Changing a nanobody against a DUF3768 protein

The target is a DUF3768 domain-containing protein from Hyphomicrobiales.

Target sequence: MVLSQSSDHQRKIAILNDAFRSTFLCGSVCVTAGVHLLGNGFVKAALLAVRDFDRFEDANDPYDEHDFGSLVVLERKLFWKIDYYDPSMTHGSEDPANGEITRRVLTVMLAEEY

Starting nanobody, numbered sequentially along the chain: EVQLVESGGGLVQPGGSLRLSCAASGGSLSSSLVGWFRQAPGKEREFVAAIDTSGGLAAYADSVKGRFTISADNSKNTAYLQMNSLKPEDTAVYYCAKLLNSSSIDWGQGTLVTVSS

Structure prediction before any mutation:
Amino acid sequence: MVLSQSSDHQRKIAILNDAFRSTFLCGSVCVTAGVHLLGNGFVKAALLAVRDFDRFEDANDPYDEHDFGSLVVLERKLFWKIDYYDPSMTHGSEDPANGEITRRVLTVMLAEEY
Amino acid sequence: EVQLVESGGGLVQPGGSLRLSCAASGGSLSSSLVGWFRQAPGKEREFVAAIDTSGGLAAYADSVKGRFTISADNSKNTAYLQMNSLKPEDTAVYYCAKLLNSSSIDWGQGTLVTVSS
Repeated sequence: MVLSQSSDHQRKIAILNDAFRSTFLCGSVCVTAGVHLLGNGFVKAALLAVRDFDRFEDANDPYDEHDFGSLVVLERKLFWKIDYYDPSMTHGSEDPANGEITRRVLTVMLAEEY
Repeated sequence: EVQLVESGGGLVQPGGSLRLSCAASGGSLSSSLVGWFRQAPGKEREFVAAIDTSGGLAAYADSVKGRFTISADNSKNTAYLQMNSLKPEDTAVYYCAKLLNSSSIDWGQGTLVTVSS
């Protein structure tokens, strides 16, 4: 069905998200207090696993935006997500495909924190 | 692991053009996401452009839209950045990277672009 395919707009969002997630450039990366408390070695392993994440499937990425994922690091289930804010960081971005008006924040959290 | 070598940088006047190349070995650029990044002196590395080599769809930083074009030639295992209407603020070391399909980012040494009159 044509309606099940992502638009060029959605795929451009995914390109920008993948570039940010893979490099940690052009956005802010944070971990929750729960992830932080597991120690620096765990945080480093979690961030590396998020950078290498590539298992986007229709079940977990139905809009093909590449803005959320689930993974296991050192036997702990984590989620990561990218949120889009305006430049003042007070509202959501009006167009995540427009980097000039978008500030991306990637957050890594324990699955039980979601 | 894919090894990427950037080339094509140089000194150019404002308004000029350059074409950068990103040649891959030890792996394929096909069916992947390939990006160009740049780092000006004293600044953090920033995103310039990326292309999905399977379908050719590209995304650009707003500062380069309309002036730069990213492309890929899968048969040559090479990505390109065509840079037109160059400005002094485009002066930077330019890096390419394979962003998807299994590897940590291995930044090369880059290629220097200097835009100066």

Nothing here is measured: every structure and every effect on binding is a computed prediction.

1. What happens when the binder's CDR3 takes serine 102 to lysine, serine 103 to glycine and serine 104 to glycine? Predicted affinity increases, and this design becomes the incumbent. Position 103, which only grazed target Asp52, now hydrogen-bonds to it through the backbone, and Lys102 brings a positive charge near the same acid. Binder Ala59 gains contact with target Lys12, while binder Leu99 loses a backbone hydrogen bond to target Ser22. The glycines may let the loop settle more easily, but no single change can take the credit.

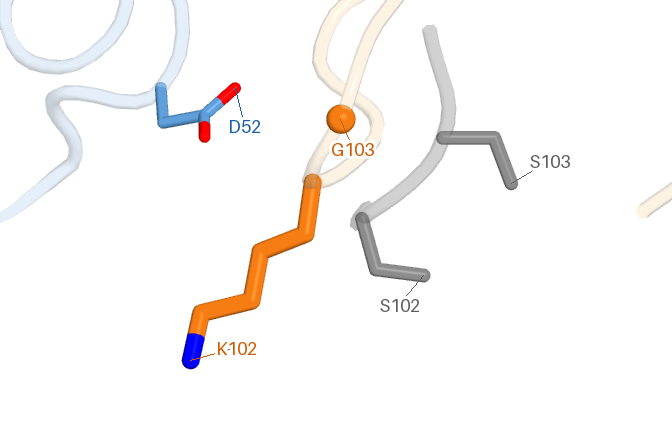
Serine 103 to glycine and serine 102 to lysine near target Asp52, with the old binder laid onto the new pose, old side chains gray, new ones orange and target residues blue. Throughout, dashed lines are the polar contacts of just the one model drawn; the text follows the consensus of the predictions, so the two can differ.

2. How does the incumbent respond to alanine 58 to tyrosine in CDR2, with leucine 100 to glutamine and lysine 102 to proline in CDR3? It becomes a much poorer predicted binder. Leu100 rested against target Asp18, whereas glutamine only skims that residue and its neighbors. Tyr58 and Pro102 add no firm contact. Binder Leu99 gains target Ser22, but binder Leu33 and Leu57 both lose target Ile15, and Leu57 loses Lys12, suggesting a looser hold on the helix.

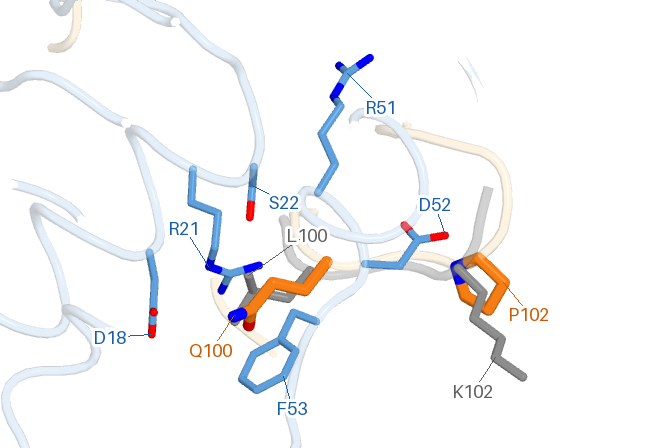
Leucine 100 to glutamine and lysine 102 to proline, with target Asp18, Arg21, Ser22 and Asp52.

3. What about leucine 100 to valine on its own? The calculation favors it, and the change is carried forward in a new incumbent. Valine keeps the contact with target Asp18 and adds one with target Asp54, although binder Asp62 loses a hydrogen bond to target Asn98. Valine cannot pair with either acid, so the gain is probably one of shape: a short, branched side chain may fit this spot more easily.

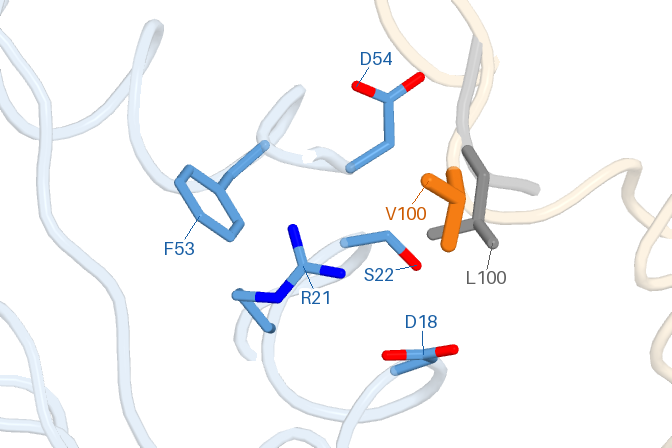
Leucine 100 to valine, with target Asp18, Arg21, Ser22, Phe53 and Asp54.

4. Where do leucine 33 to tyrosine in CDR1, glycine 103 to serine and isoleucine 105 to valine take the design? It is predicted to bind far worse. Tyr33 keeps leucine's contacts with target Ile15 and Asp18 and even hydrogen-bonds to Asp18. Val105 touches target Thr23 as well as Ser22, and position 103 remains at the fringe of target Asp52. The contacts do not explain the loss, and an added hydrogen bond evidently guarantees nothing.

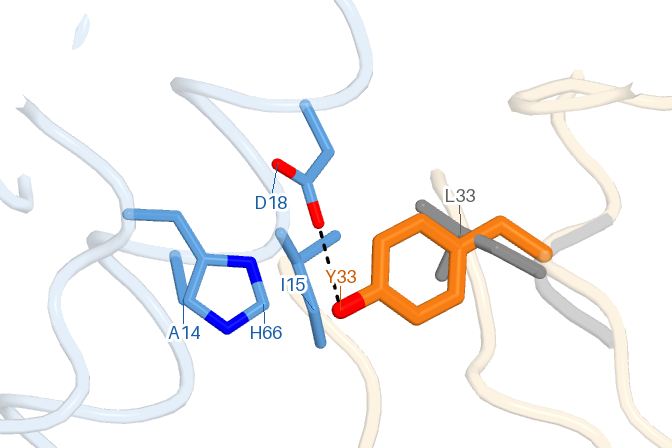
Leucine 33 to tyrosine, with target Ala14, Ile15, Asp18 and His66.

5. What follows from leucine 99 to valine, also in CDR3? Predicted affinity decreases sharply. In the incumbent, Leu99 lies against Ala19 on the target helix; with valine, the binder cannot be placed reliably at all. Alanine offers only a methyl group, and leucine's length and shape may be needed to meet it.

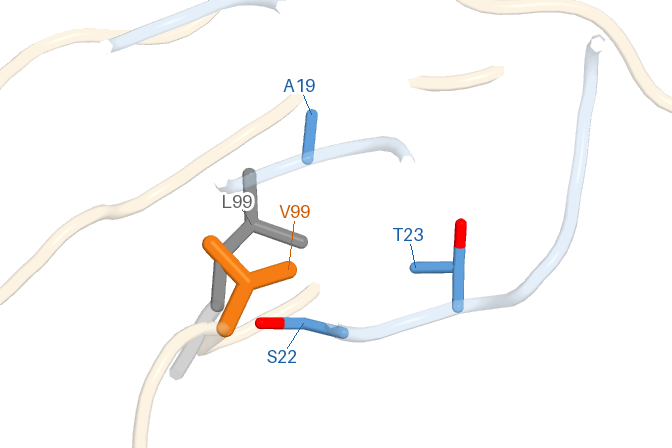
Leucine 99 to valine, with target Ala19, Ser22 and Thr23.

6. How do alanine 59 to methionine in CDR2, valine 100 to tryptophan and glycine 103 to aspartate fare together? The calculation strongly disfavors them. Met59 meets the same target residues as alanine: Lys12, Ile15 and Leu16. Trp100 leaves target Asp18 and Asp54 for His66, and framework Phe47 loses target Ala19. Asp103 also sets a negative charge near target Asp52. Bulk or repulsion could each contribute.

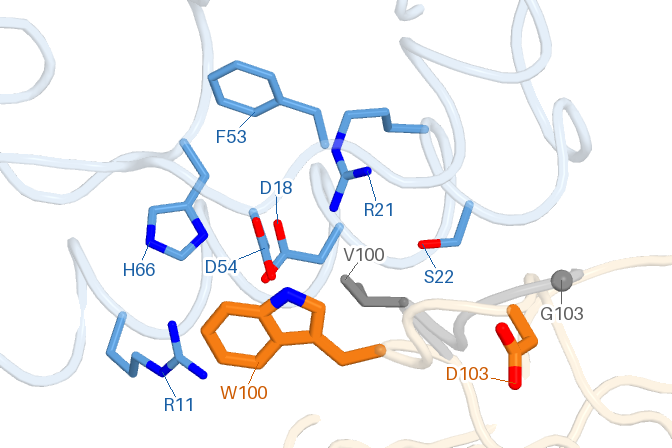
Valine 100 to tryptophan and glycine 103 to aspartate, with target residues including Asp18, Asp54 and His66.

7. What does asparagine 101 to glycine do in CDR3? This design is a poorer predicted binder than the incumbent. Either residue only brushes target Asp52, so the contacts offer no explanation. Perhaps another glycine leaves the loop too flexible.

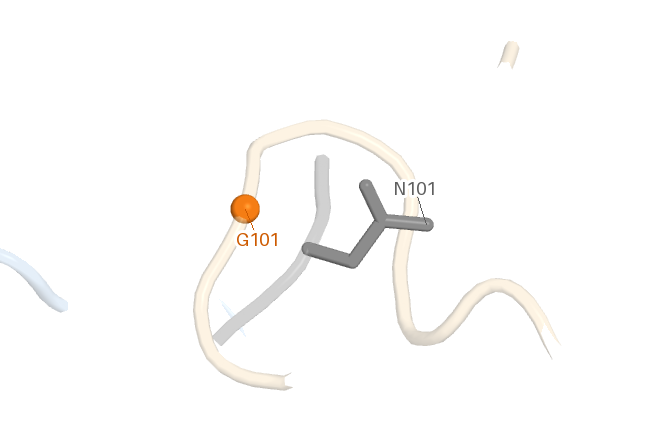
Asparagine 101 to glycine, with no target residue close enough to be drawn.

8. And leucine 33 to isoleucine, alone? The design is predicted to bind much worse. Leucine sat against target Ile15 and Asp18; isoleucine loses Asp18 and hardly reaches Ile15, and binder Leu57 loses Ile15 too. The two side chains are isomers, so the position appears to read shape closely, and branching next to the backbone may unsettle the cluster around Ile15.

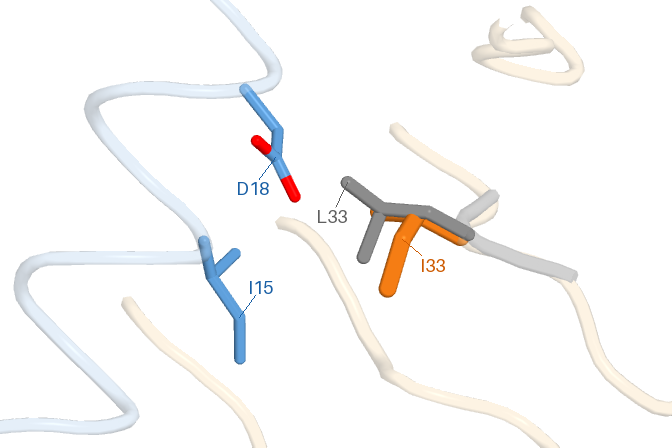
Leucine 33 to isoleucine, with target Ile15 and Asp18.

9. What is the effect of leucine 57 to valine in CDR2? Predicted affinity is essentially unchanged, and the incumbent stays. Leucine spans target Asp8, Arg11, Lys12 and Ile15, while valine keeps only Arg11 and Ile15. The binder's own Asp52 also comes against target Arg11. Either that compensates, or the contacts with Asp8 and Lys12 are worth little.

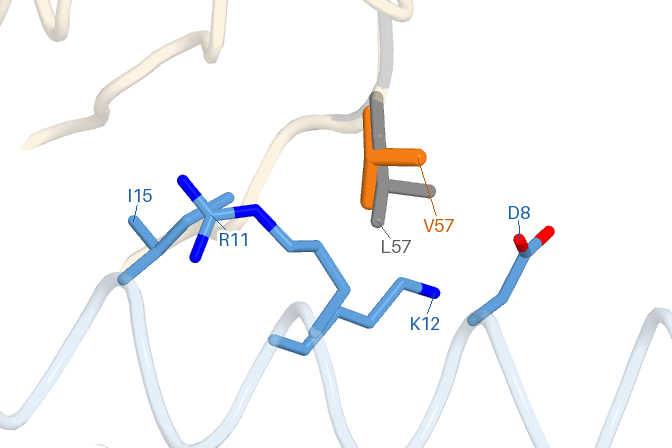
Leucine 57 to valine, with target Asp8, Arg11, Lys12 and Ile15.

10. What if the binder takes aspartate 52 to leucine and glycine 55 to serine in CDR2, plus isoleucine 105 to valine? It is a better predicted binder, and all three changes pass into the new incumbent. Binder Asp52 had no lasting contact, but Leu52 joins the nonpolar residues around target Ile15. Position 55 stays clear of the target, and Val105 meets target Ser22 as isoleucine did. Replacing a charge beside a hydrophobic patch is a plausible reason, though the changes are not separated.

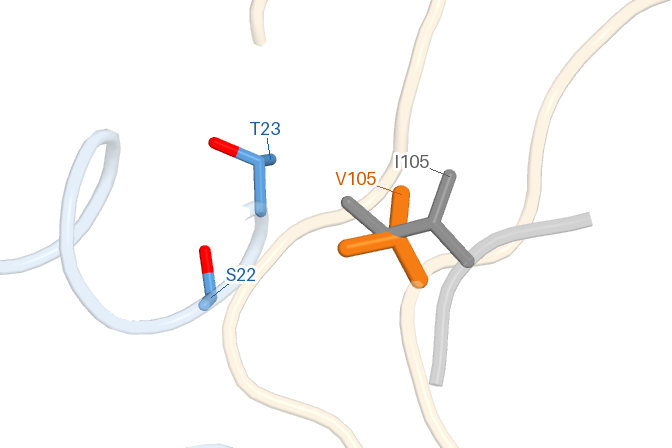
Isoleucine 105 to valine, with target Ser22 and Thr23.

11. What comes of leucine 57 to lysine, asparagine 101 to histidine and glycine 104 to tyrosine? Predicted affinity falls steeply. No dependable arrangement of the complex emerges, so only the old contacts can guide us. Leu57 lay along target Arg11, Lys12 and Ile15, where a lysine would face like charges. Asn101 and Gly104 were at the edge of target Asp52, where rings might distort the loop.

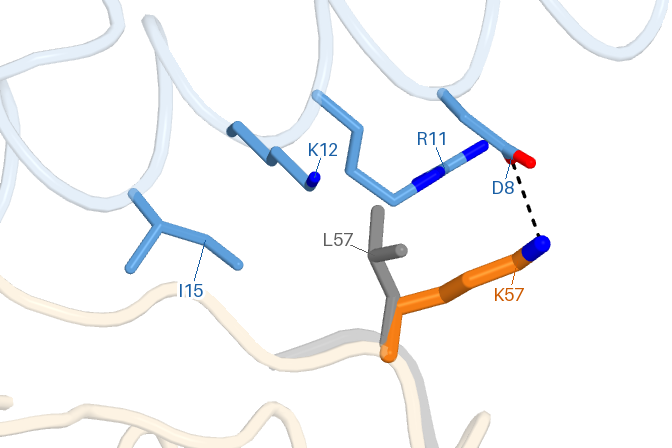
Leucine 57 to lysine, with target Asp8, Arg11, Lys12 and Ile15.

12. How does the calculation judge the binder's leucine 52 to glycine, leucine 57 to isoleucine and asparagine 101 to tyrosine? The design is heavily disfavored. Gly52 gives up target Ile15, and Ile57 keeps target Arg11 and Ile15 but drops Lys12. Tyr101 hydrogen-bonds to target Asp18 and leans on Asp54, without rescuing the design. Valine at 57 shed Lys12 harmlessly, so suspicion falls more on a flexible glycine in CDR2 or the ring in CDR3.

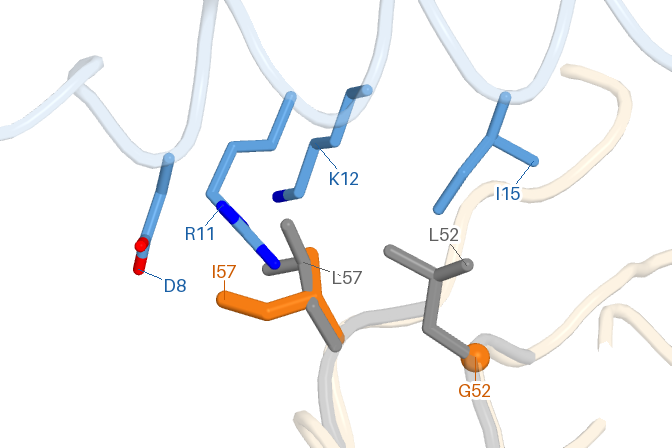
Leucine 57 to isoleucine and leucine 52 to glycine, with target Asp8, Arg11, Lys12 and Ile15.

13. What about the binder's leucine 52 to alanine, by itself? It is predicted to bind about as well as the incumbent, which is retained. Alanine makes only glancing contact with target Ile15, so leucine's closer fit seems dispensable. If this position helped in design 10, removing the aspartate may have mattered more than adding the leucine.

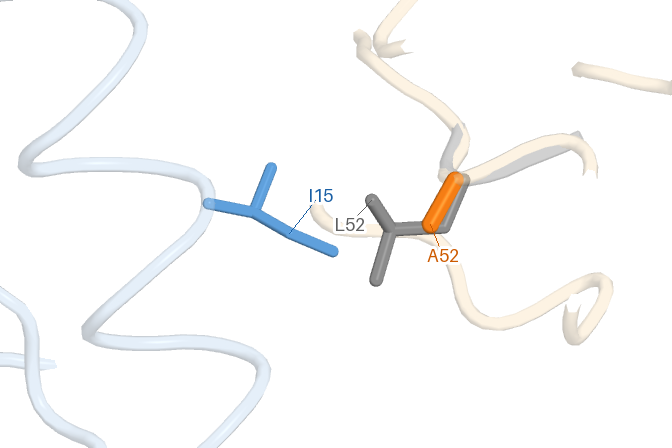
Leucine 52 to alanine, with target Ile15.

14. What results from leucine 33 to serine, leucine 52 to isoleucine and glycine 103 to valine? The result is a far poorer predicted binder. Ser33 loses both target Ile15 and Asp18, while Ile52 keeps its contact with Ile15. Val103 lacks the backbone hydrogen bond that glycine makes to target Asp52. The loss at 33 fits the sensitivity seen in design 8, but the stiffer residue at 103 may share the blame.

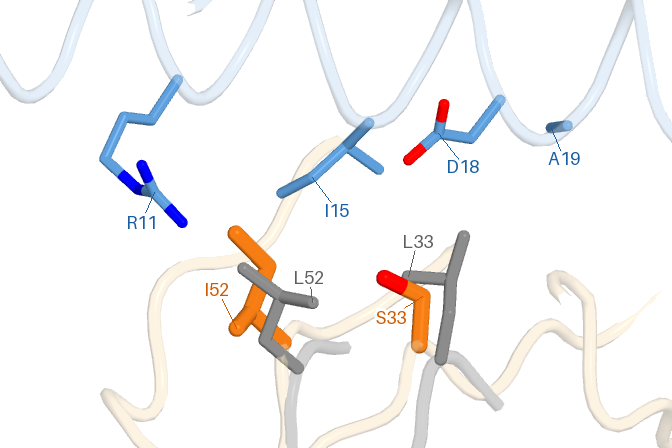
Leucine 33 to serine and leucine 52 to isoleucine, with target Arg11, Ile15, Asp18 and Ala19.

15. How does the binder take alanine 50 to leucine and alanine 58 to glutamate in CDR2, with leucine 99 to tyrosine? Predicted affinity decreases greatly. Both alanines lay just within reach of target Ile15, Ala58 also near Lys12, and Leu99 covered target Ala19. Every replacement is larger, so crowding is possible, but the modelled complex is too uncertain to show new contacts.

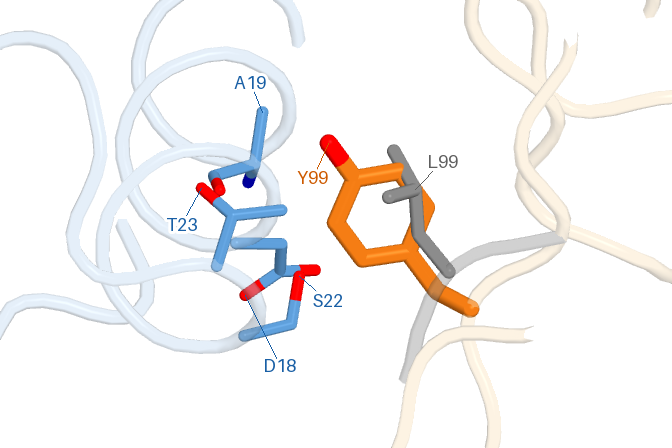
Leucine 99 to tyrosine, with the variant laid onto the earlier design's pose, and target Asp18, Ala19, Ser22 and Thr23.

16. What does leucine 99 to tyrosine do without those companions? It is strongly disfavored by the calculation. Again the binder finds no trustworthy position, so this change alone could account for design 15. With both smaller valine and larger tyrosine failing, the space over target Ala19 seems closely matched to leucine.

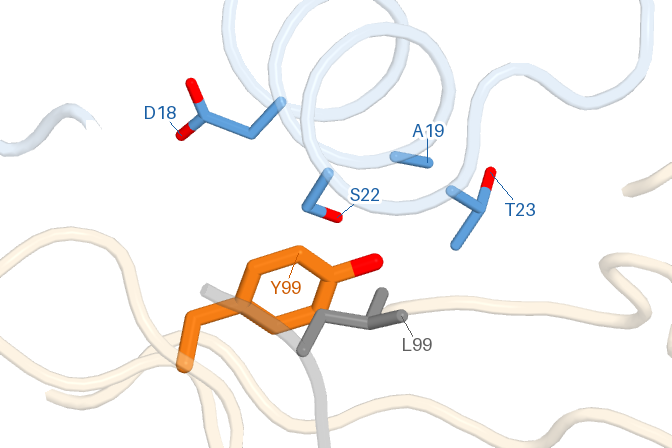
Leucine 99 to tyrosine, with target Asp18, Ala19, Ser22 and Thr23.

17. What happens with leucine 33 to isoleucine, valine 100 to glutamine and asparagine 101 to alanine? The design is predicted to bind far worse. Leu33 and Val100 both touched target Asp18, with Leu33 also on Ile15 and Asn101 near target Asp52; their replacements leave the binder's placement unresolved. Isoleucine at 33 was already costly alone, so little can be concluded about the other changes.

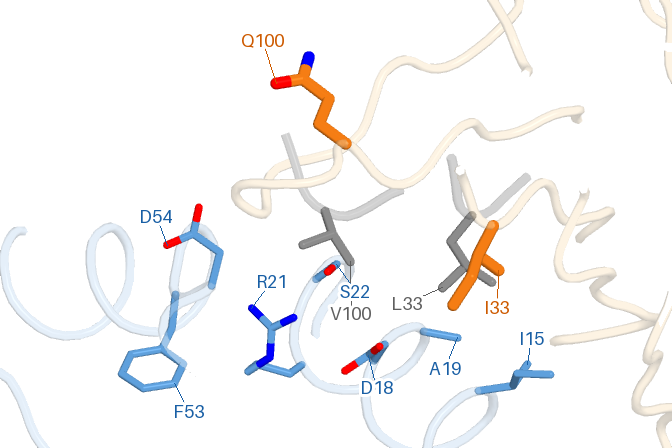
Leucine 33 to isoleucine and valine 100 to glutamine, with target residues including Ile15, Asp18 and Asp54.

The best design overall is design 10, which also carries the changes from designs 1 and 3. It is predicted to bind far better than the starting nanobody, and its interface is modelled with confidence.

Final sequence: EVQLVESGGGLVQPGGSLRLSCAASGGSLSSSLVGWFRQAPGKEREFVAAILTSSGLAAYADSVKGRFTISADNSKNTAYLQMNSLKPEDTAVYYCAKLVNKGGVDWGQGTLVTVSS

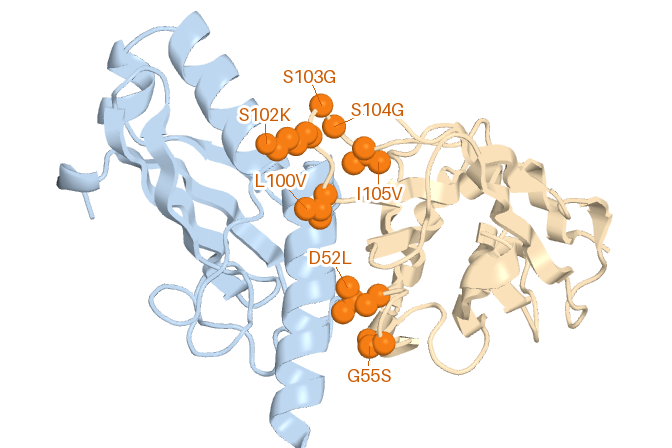
The whole final complex, with the target pale blue, the binder pale orange and the side chains that differ from the start as orange spheres.

So what does this target want? The predictions favor well-fitted aliphatic side chains along its helix from Arg11 to Thr23. Binder Leu33, on target Ile15 and Asp18, and binder Leu99, on Ala19, look the most exacting, as even conservative replacements are costly. Valine is favored over leucine at binder position 100, beside target Asp18. The binder's positions 52 and 57 are more forgiving, accepting alanine and valine respectively in place of leucine. Near target Asp52, the favored loop has Asn101, Lys102, Gly103 and Gly104, with Gly103 hydrogen-bonding through its backbone.

The rest of the modelled interface is never tested by a single change. Binder Ala59 and Phe47 cover target Leu16, and binder Val105 meets Ser22. Framework Phe37 and Trp107 lie on target Thr23 and Leu25, with Arg45 also on Leu25. Binder Asp62 hydrogen-bonds to target Asn98 and the backbone of Glu100, despite the like charge.

The predictions argue against isoleucine at binder position 33, valine or tyrosine at 99, and glycine at 101. With less certainty, since these come only in combinations, they also disfavor bulky rings in CDR3, lysine facing target Arg11 and Lys12, and aspartate near target Asp52.